# An antibody Fv against a Vibrio TusA family sulfurtransferase

The target, a TusA family sulfurtransferase from Vibrio: MAIQTLDLCQERCPMSLLLVKRSFKPLGLDEQLHVQLTDESSIRDILNYLMMQNADVDCSKAGNVTTLTVSKQENL

The starting antibody Fv: VH: QVQLQESGPGLVKPSETLSLTCTVSGGSLNGGLWSWIRQPPGKGLEWIGYIDAGGTTNYNPSLKSRVTISVDTSKKQFSLKLSSVTAADTAVYYCARGNRILDAIVFPIWGQGTMVTVSS VL: QSALTQPASVSGSPGQSITISCTGTSSDGGGIGSVSWYQQHPGKAPKFMIYDDSMRYSGVSNRFSGSKSGNTASLTISGLQAEDEADYYCSSNVGKDIVAFGGGTKLTVL

Predicted structure:
């Protein structure tokens, strides 16, 4: 299991979303993307994008940092 | 695309154990909260519980004493056992993939459902 | 007894807007958490529509919108169409990793 980490705690949308898209699109089926965020509107935009891509997404919050754990679903 | 398919007996006798399997295709079990949700005929949805790939479970407190959910990651399957059934357990049983989104669990992917009738 | 209360039924005519409410019941006075909404046609599995109170899932028409104020979440369907006739369920966590569904609302399109 290869894990890529994207620390976006100092970023806001639209840049946050662009960086997530750039990391997610080439993500392999045997990889996970971990995204760290603090900005609530950015979290919402990124969650919407990932759910629209039918990605497997869990999230957790520790303090003011939200961590998204992202995997791609296999297309059969 | 992840797909879920329920299987198991459609008829169970009172006091026996209801046993169902959900087969997952098109993805791994990692990251999911593999869930069972039921719906008695003409009634609403009732969450039963979930299991993650590591074997961690959470169950509806009203059913917890009778519920066991298990996972087999190598077969891409998870199962429900509900003991000591009565007619009140007659329902359509769905398996679903749950995702934790902030402070909630949501269910974007569902199986087709299977009817289980509890009758003598 | 559901921790989330929905009206049993609502109705509207084609082209109208309707709203389905979902109100949390809590003995400690806490607010309702993040809400999701599901549409279910007869004989079919529920379809995931709205999450995080107002976010539309992939493929969901912008005629469906969600909101939350205080302890009540709302699903609004504008431009009502015959295919919107279905049962609608809200869902939220009612404790750590414990899920509840509302009792469901039958929408009739007159």
């Amino acid at each position: 299991m290869a894990i890529q980490t994207l620390d976006l705690c100092q970023e806001r949308c639209p840049m946050s979303l662009l960086l997530v898209k750039r990391s997610f699109k080439p993500l392999g089926l045997d990889e996970q993307l971990h995204v760290q965020l603090t900005d609530e509107s950015s979290i919402r935009d990124i969650l919407n994008y990932l759910m629209m891509q039918n990605a497997d997404v869990d999230c957790s919050k520790a303090g003011n940092v939200t961590t998204l754990t992202v995997s791609k679903q296999e297309n059969l | 695309q992840v797909q879920l398919q329920e299987s198991g007996p459609g008829l169970v006798k009172p006091s026996e154990t209801l046993s169902l399997t959900c087969t997952v295709s098109g993805g791994s079990l990692n990251g999911g909260l593999w869930s069972w949700i039921r719906q008695p005929p003409g009634k609403g949805l009732e969450w039963i519980g979930y299991i993650d790939a590591g074997g961690t479970t959470n169950y509806n407190p009203s059913l917890k004493s009778r519920v066991t959910i298990s996972v087999d990651t190598s077969k891409k399957q998870f199962s429900l056992k509900l003991s000591s059934v009565t007619a009140a357990d007659t329902a359509v049983y769905y398996c679903a993939r749950g995702n934790r989104i902030l402070d909630a669990i949501v269910f974007p992917i569902w199986g087709q459902g299977t009817m289980v009738t509890v009758s003598s | 007894q559901s921790a989330l209360t929905q009206p049993a039924s609502v109705s509207g005519s084609p082209g109208q807007s309707i709203t389905i409410s979902c109100t949390g019941t809590s003995s400690d006075g806490g607010g309702i958490g993040s809400v999701s909404w599901y549409q279910q046609h007869p004989g079919k599995a529920p379809k995931f529509m709205i999450y995080d109170d107002s976010m539309r899932y992939s493929g969901v028409s912008n005629r469906f919108s969600g909101s939350k104020s205080g302890n009540t979440a709302s699903l609004t369907i504008s431009g009502l169409q015959a295919e919107d006739e279905a049962d609608y369920y809200c869902s939220s966590n009612v404790g750590k990793d414990i899920v509840a569904f509302g009792g469901g609302t039958k929408l009739t399109v007159l």

Let's begin with the site. It took in a helix bearing R44, L47, M51 and M52, strands bearing D56, D58, T69 and S71, and the tail around E74. Binder residues carry H: or L: for the heavy or light chain and are numbered sequentially along each, while target residues have no prefix. Every structure and outcome you will meet was computed, and none was measured at the bench.

## The strand edge and the neighbouring helix

For the variant with R to N at position H:100, the predicted strength of binding persisted. This CDR-H3 residue hydrogen-bonded to D58 and C59 through its backbone, which probably explains why the side chain could change. Asparagine added a bond to the C59 backbone without evident benefit, so the starting design remained the current lead.

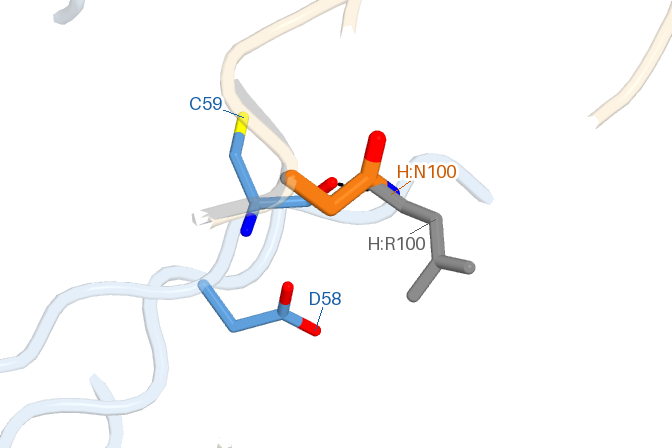
R to N at position H:100 beside D58 and C59, with the old side chain gray, the new one orange and target residues blue. Each close-up shows one of several predicted models, with close polar atoms joined by dashes; only those that persist from model to model count as bonds in the text.

Next door, the variant with I to V at position H:101 was predicted to bind the target worse, and it was dropped. Isoleucine had rested against L47, whereas valine gave no reliable pose. Perhaps a side chain one carbon smaller filled that hydrophobic spot less well.

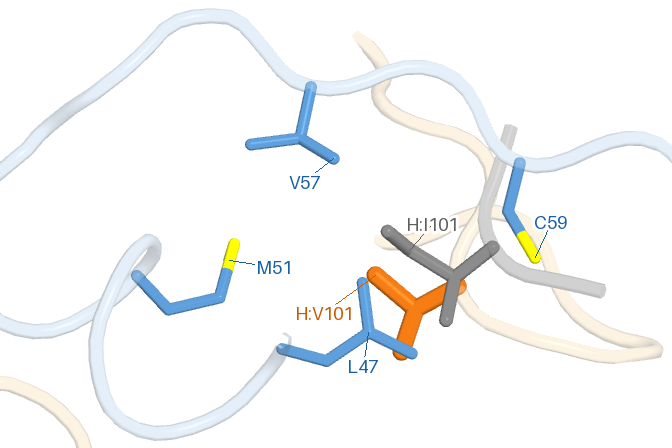
I to V at position H:101, with L47, M51, V57 and C59.

With S to R at position L:58, the binder gripped the target more tightly in the model and became the current lead. Serine, in CDR-L2, had touched only M52. Arginine kept that contact and added hydrogen bonds to N54, Q73 and the Q53 backbone, although L:Y57 lost its bond to N54. The greater reach of a larger side chain may have helped.

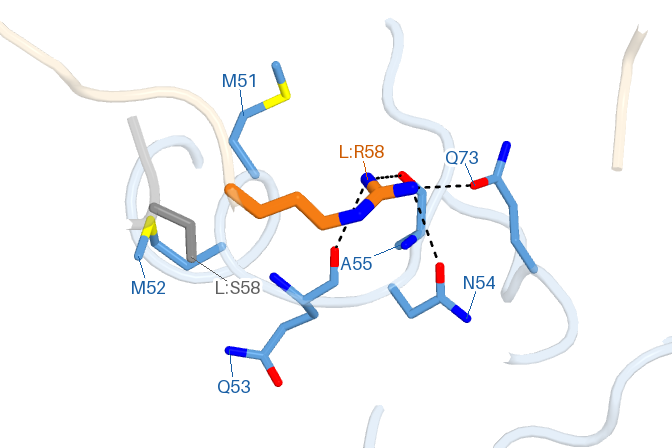
S to R at position L:58, with M52, Q53, N54 and Q73.

Carrying R to Y at position H:97, the binder was severely impaired in predicted binding relative to the current lead. Arginine had formed salt bridges with D56 and D58, and the tyrosine variant could not be placed with confidence. This acidic patch apparently favored a positive partner, and arginine stayed.

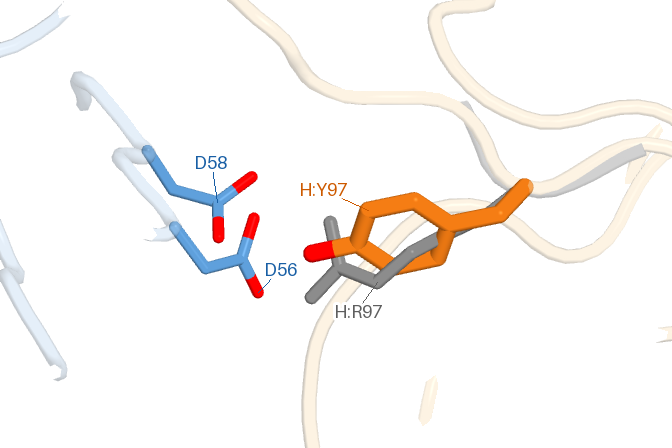
R to Y at position H:97, laid onto the earlier design's pose beside D56 and D58.

For the variant with L to I at position H:102, computed binding strength held level. Leucine had packed against L47, and isoleucine touched both L47 and R44. Either hydrophobic shape seemed acceptable, so the current lead stood.

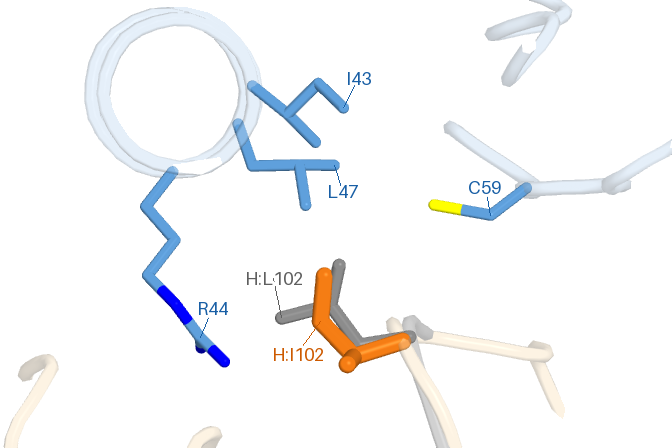
L to I at position H:102, with I43, R44, L47 and C59.

The variant with Y to W at position L:57 was expected to bind worse, and it was set aside. Both rings lay against M51, so the contacts alone did not explain the loss. The bulkier indole may have been harder to accommodate.

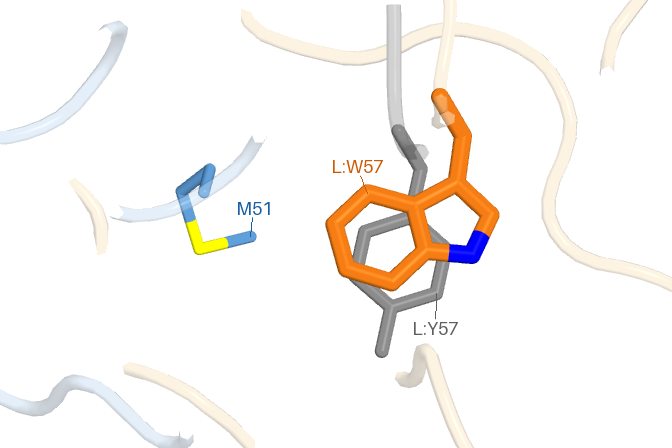
Y to W at position L:57, beside M51.

With N to W at position H:99, the binder's modelled grip was far looser. Asparagine had hydrogen-bonded to the V57 backbone, while tryptophan left no dependable pose. A large ring plausibly could not fit where a small polar group had met the strand, and asparagine was retained.

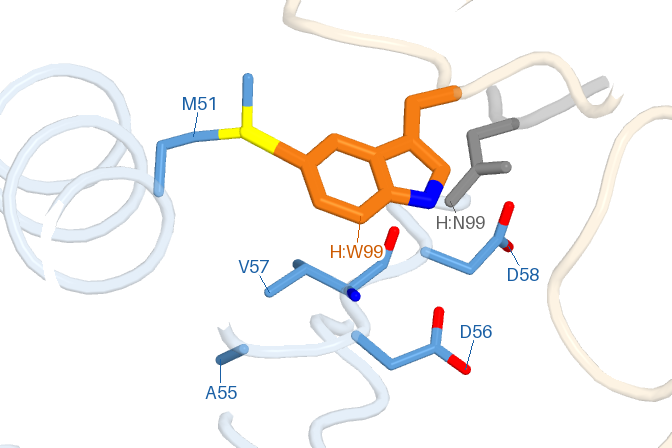
N to W at position H:99, with M51, D56, V57 and D58.

Carrying Y to K at position L:57, the binder was greatly impaired in predicted binding, and the current lead was unchanged. Tyrosine had covered M51, but with lysine no trustworthy arrangement emerged. The likely cost was putting a charge against a nonpolar side chain.

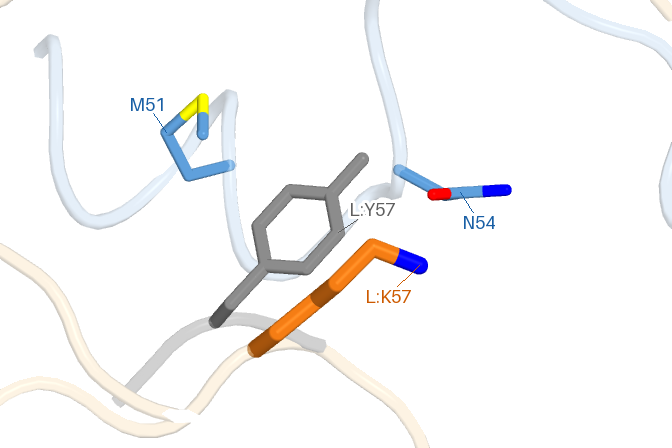
Y to K at position L:57, with M51 and N54.

## The face of the sheet and its surroundings

Now to CDR-H1. For the variant with G to R at position H:31, the predicted strength of binding grew sharply. Glycine had only grazed D58. Arginine made salt bridges with D56 and D58, lay along T69, and hydrogen-bonded to S71 and the T69 backbone. Its long, positively charged side chain seemed well matched to this acidic, polar surface, and the variant became the current lead.

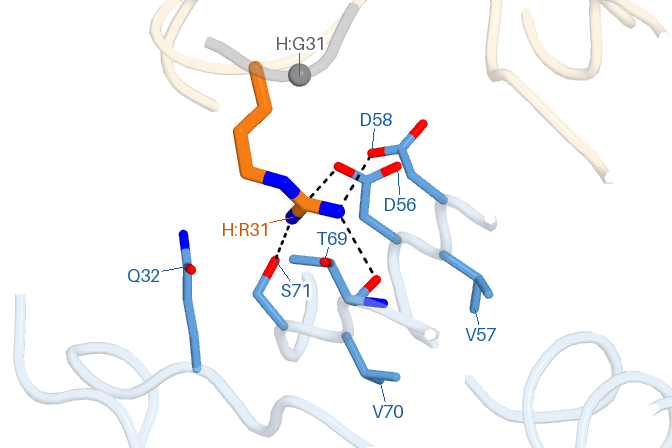
G to R at position H:31, with D56, D58, T69 and S71.

The variant combining I to D at position H:101 with Y to F at position L:51 was predicted to bind far worse, and it was discarded. Isoleucine had contacted L47 and M51, and the framework tyrosine had also met M51. Afterwards the pose was uncertain. A carboxylate facing a hydrophobic patch was the natural suspect, but this variant could not separate the two substitutions.

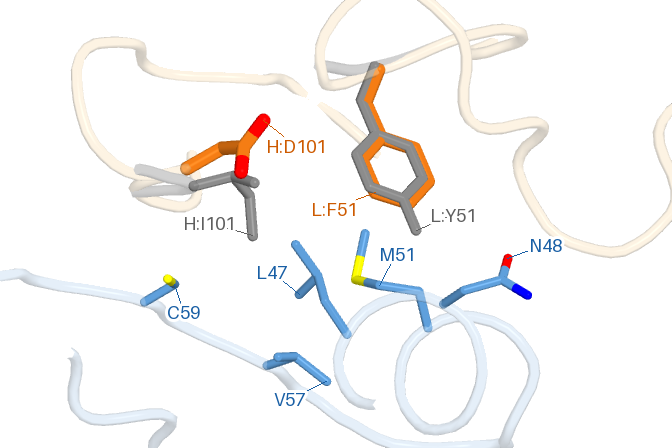
I to D at position H:101 and Y to F at position L:51, laid onto the earlier design's pose near L47, N48 and M51.

With R to I at position H:31, the binder gripped far less tightly in the model, so arginine stayed. Isoleucine still touched D56, T69, V70 and S71, but it made none of the salt bridges or hydrogen bonds. Elsewhere, the bonds from H:Q1 to E74 and from H:N99 to D56 disappeared. Packing alone, it seems, could not replace the polar network.

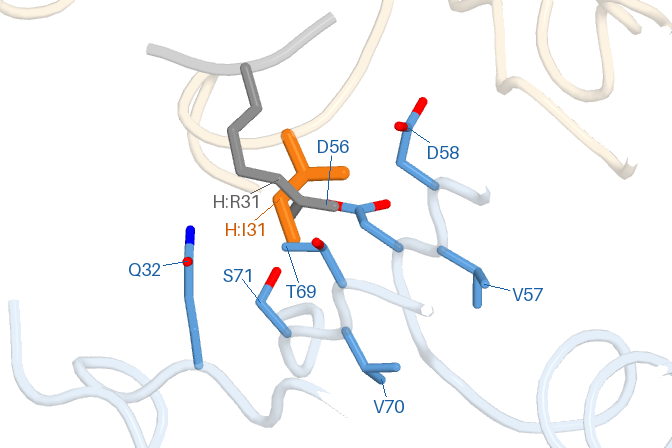
R to I at position H:31, with D56, D58, T69, V70 and S71.

Carrying G to S at position H:54, the binder was essentially unchanged in expected binding. Neither residue made a lasting target contact from this spot in CDR-H2, presumably the reason it mattered so little. The substitution was not kept.

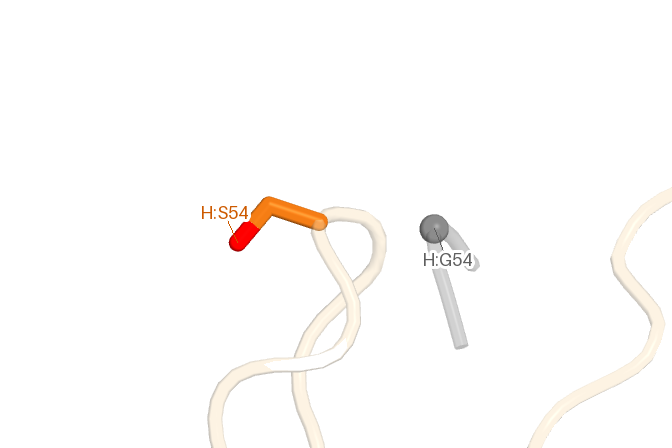
G to S at position H:54, with no target residue near enough to be drawn.

For the variant with R to F at position L:58, predicted binding strength was maintained. Arginine's hydrogen bonds to Q73 and the M51 and Q53 backbones gave way to a ring resting on M52 and N54. Meanwhile L:D52 gained a backbone bond to R44, and L:F48 left M51. Here packing apparently could stand in for hydrogen bonds, though the current lead kept arginine.

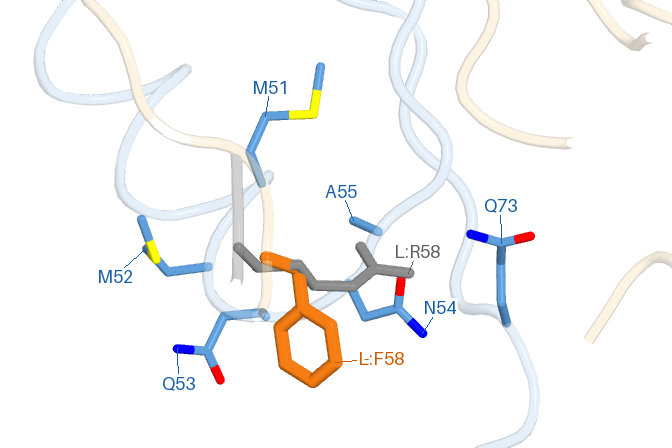
R to F at position L:58, with M51, M52, Q53, N54 and Q73.

The variant with G to K at position H:26 was computed to bind about as well, and it was not adopted. Glycine had merely brushed E74. You might have expected lysine to pair with that acid, but it found no stable partner.

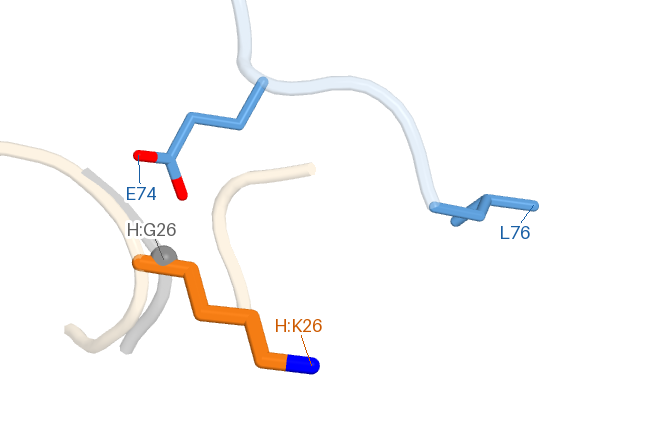
G to K at position H:26, with E74 and L76.

With R to N at position H:31 and R to Y at position H:100 together, the predicted grip was much weaker, and neither was carried forward. Asparagine only skimmed the surface that H:R31 had engaged, and H:N99 lost its bond to D56. Tyrosine preserved the backbone bonds to D58 and C59. That pointed toward H:31 as the cause, although neither substitution was tested alone.

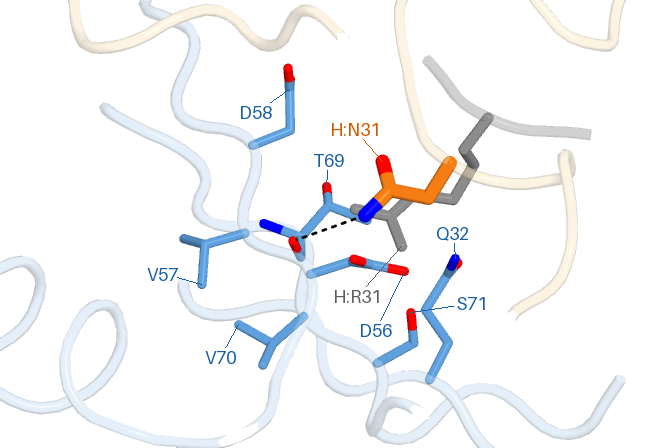
R to N at position H:31, with Q32, D56, D58, T69 and S71.

## The helix face and the acidic patch

Carrying Y to M at position L:57, the binder was improved in predicted binding and became the current lead. Methionine sat against M51 as tyrosine had, while a few contacts vanished elsewhere, including that of L:F48 with M51. The contacts therefore offered no clear explanation. A flexible, uncharged side chain may simply have fitted better than a ring or a lysine.

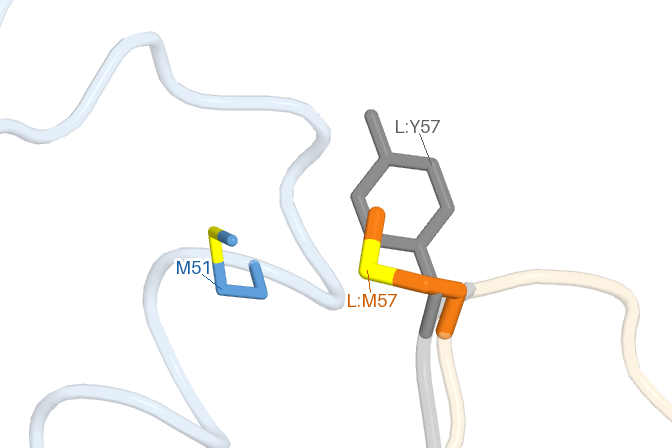
Y to M at position L:57, beside M51.

For the variant with I to D at position H:101 on its own, computed binding strength shrank drastically. Isoleucine had nestled against L47 and V57, and aspartate yielded no convincing pose. This substitution was thus enough for a large loss, probably because burying a charge among nonpolar groups is costly. Isoleucine stayed.

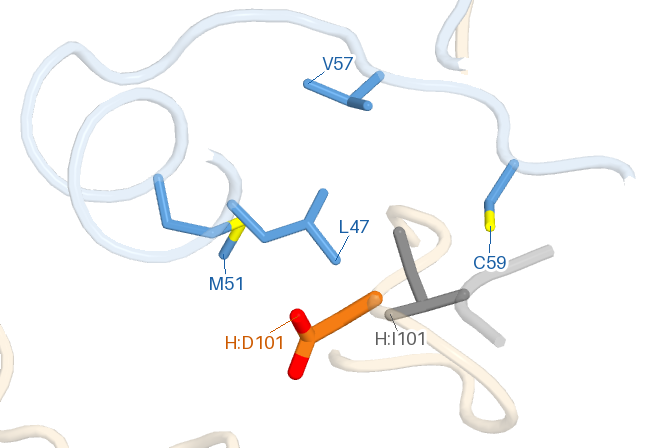
I to D at position H:101, with L47, M51, V57 and C59.

The variant pairing R to K at position H:97 with D to F at position L:52 was predicted to bind better, and it became the current lead. Lysine preserved the salt bridge to D56, while phenylalanine exchanged a salt bridge with R44 for packing against it. H:L102 also left L47 for C59, gaining a hydrogen bond between the backbones. Since the substitutions arrived together, neither could take the credit.

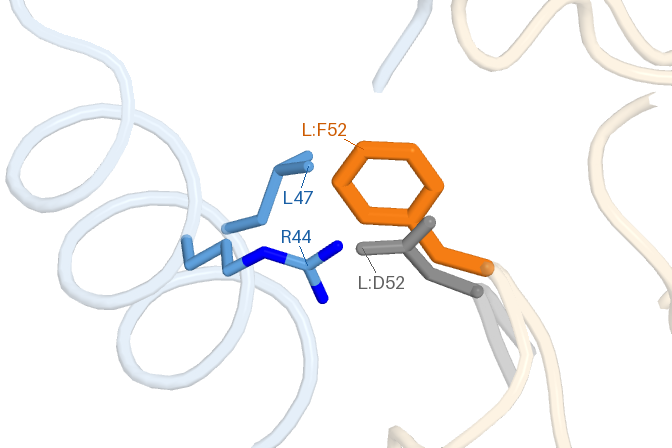
D to F at position L:52, with R44 and L47.

## The interface as a whole

That variant was the best overall, with predicted binding far stronger than at the start. It carried G to R at position H:31, R to K at H:97, D to F at L:52, Y to M at L:57 and S to R at L:58.

Its sequence: VH: QVQLQESGPGLVKPSETLSLTCTVSGGSLNRGLWSWIRQPPGKGLEWIGYIDAGGTTNYNPSLKSRVTISVDTSKKQFSLKLSSVTAADTAVYYCAKGNRILDAIVFPIWGQGTMVTVSS VL: QSALTQPASVSGSPGQSITISCTGTSSDGGGIGSVSWYQQHPGKAPKFMIYFDSMRMRGVSNRFSGSKSGNTASLTISGLQAEDEADYYCSSNVGKDIVAFGGGTKLTVL

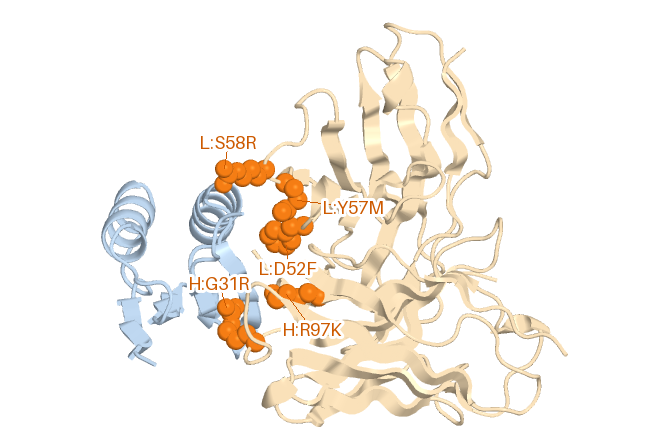
The final complex, with the target pale blue, the binder pale orange and side chains that differ from the start as orange spheres.

So what did this target want from a binder? At the acidic D56 and D58, the predictions favored arginine at H:31 and a positive side chain at H:97. Along the strand edge they favored a small polar residue at H:99, with H:100 bonding through its backbone. Against the helix they favored isoleucine at H:101, methionine at L:57 and a large residue, arginine or phenylalanine, at L:58. Phenylalanine at L:52 had support only alongside lysine at H:97.

The changes to avoid, by the same predictions, were removing the positive charge at H:31 or H:97, putting tryptophan at H:99 or L:57, shortening H:101, and bringing a charge to the hydrophobic surface around L47 and M51 from H:101 or L:57.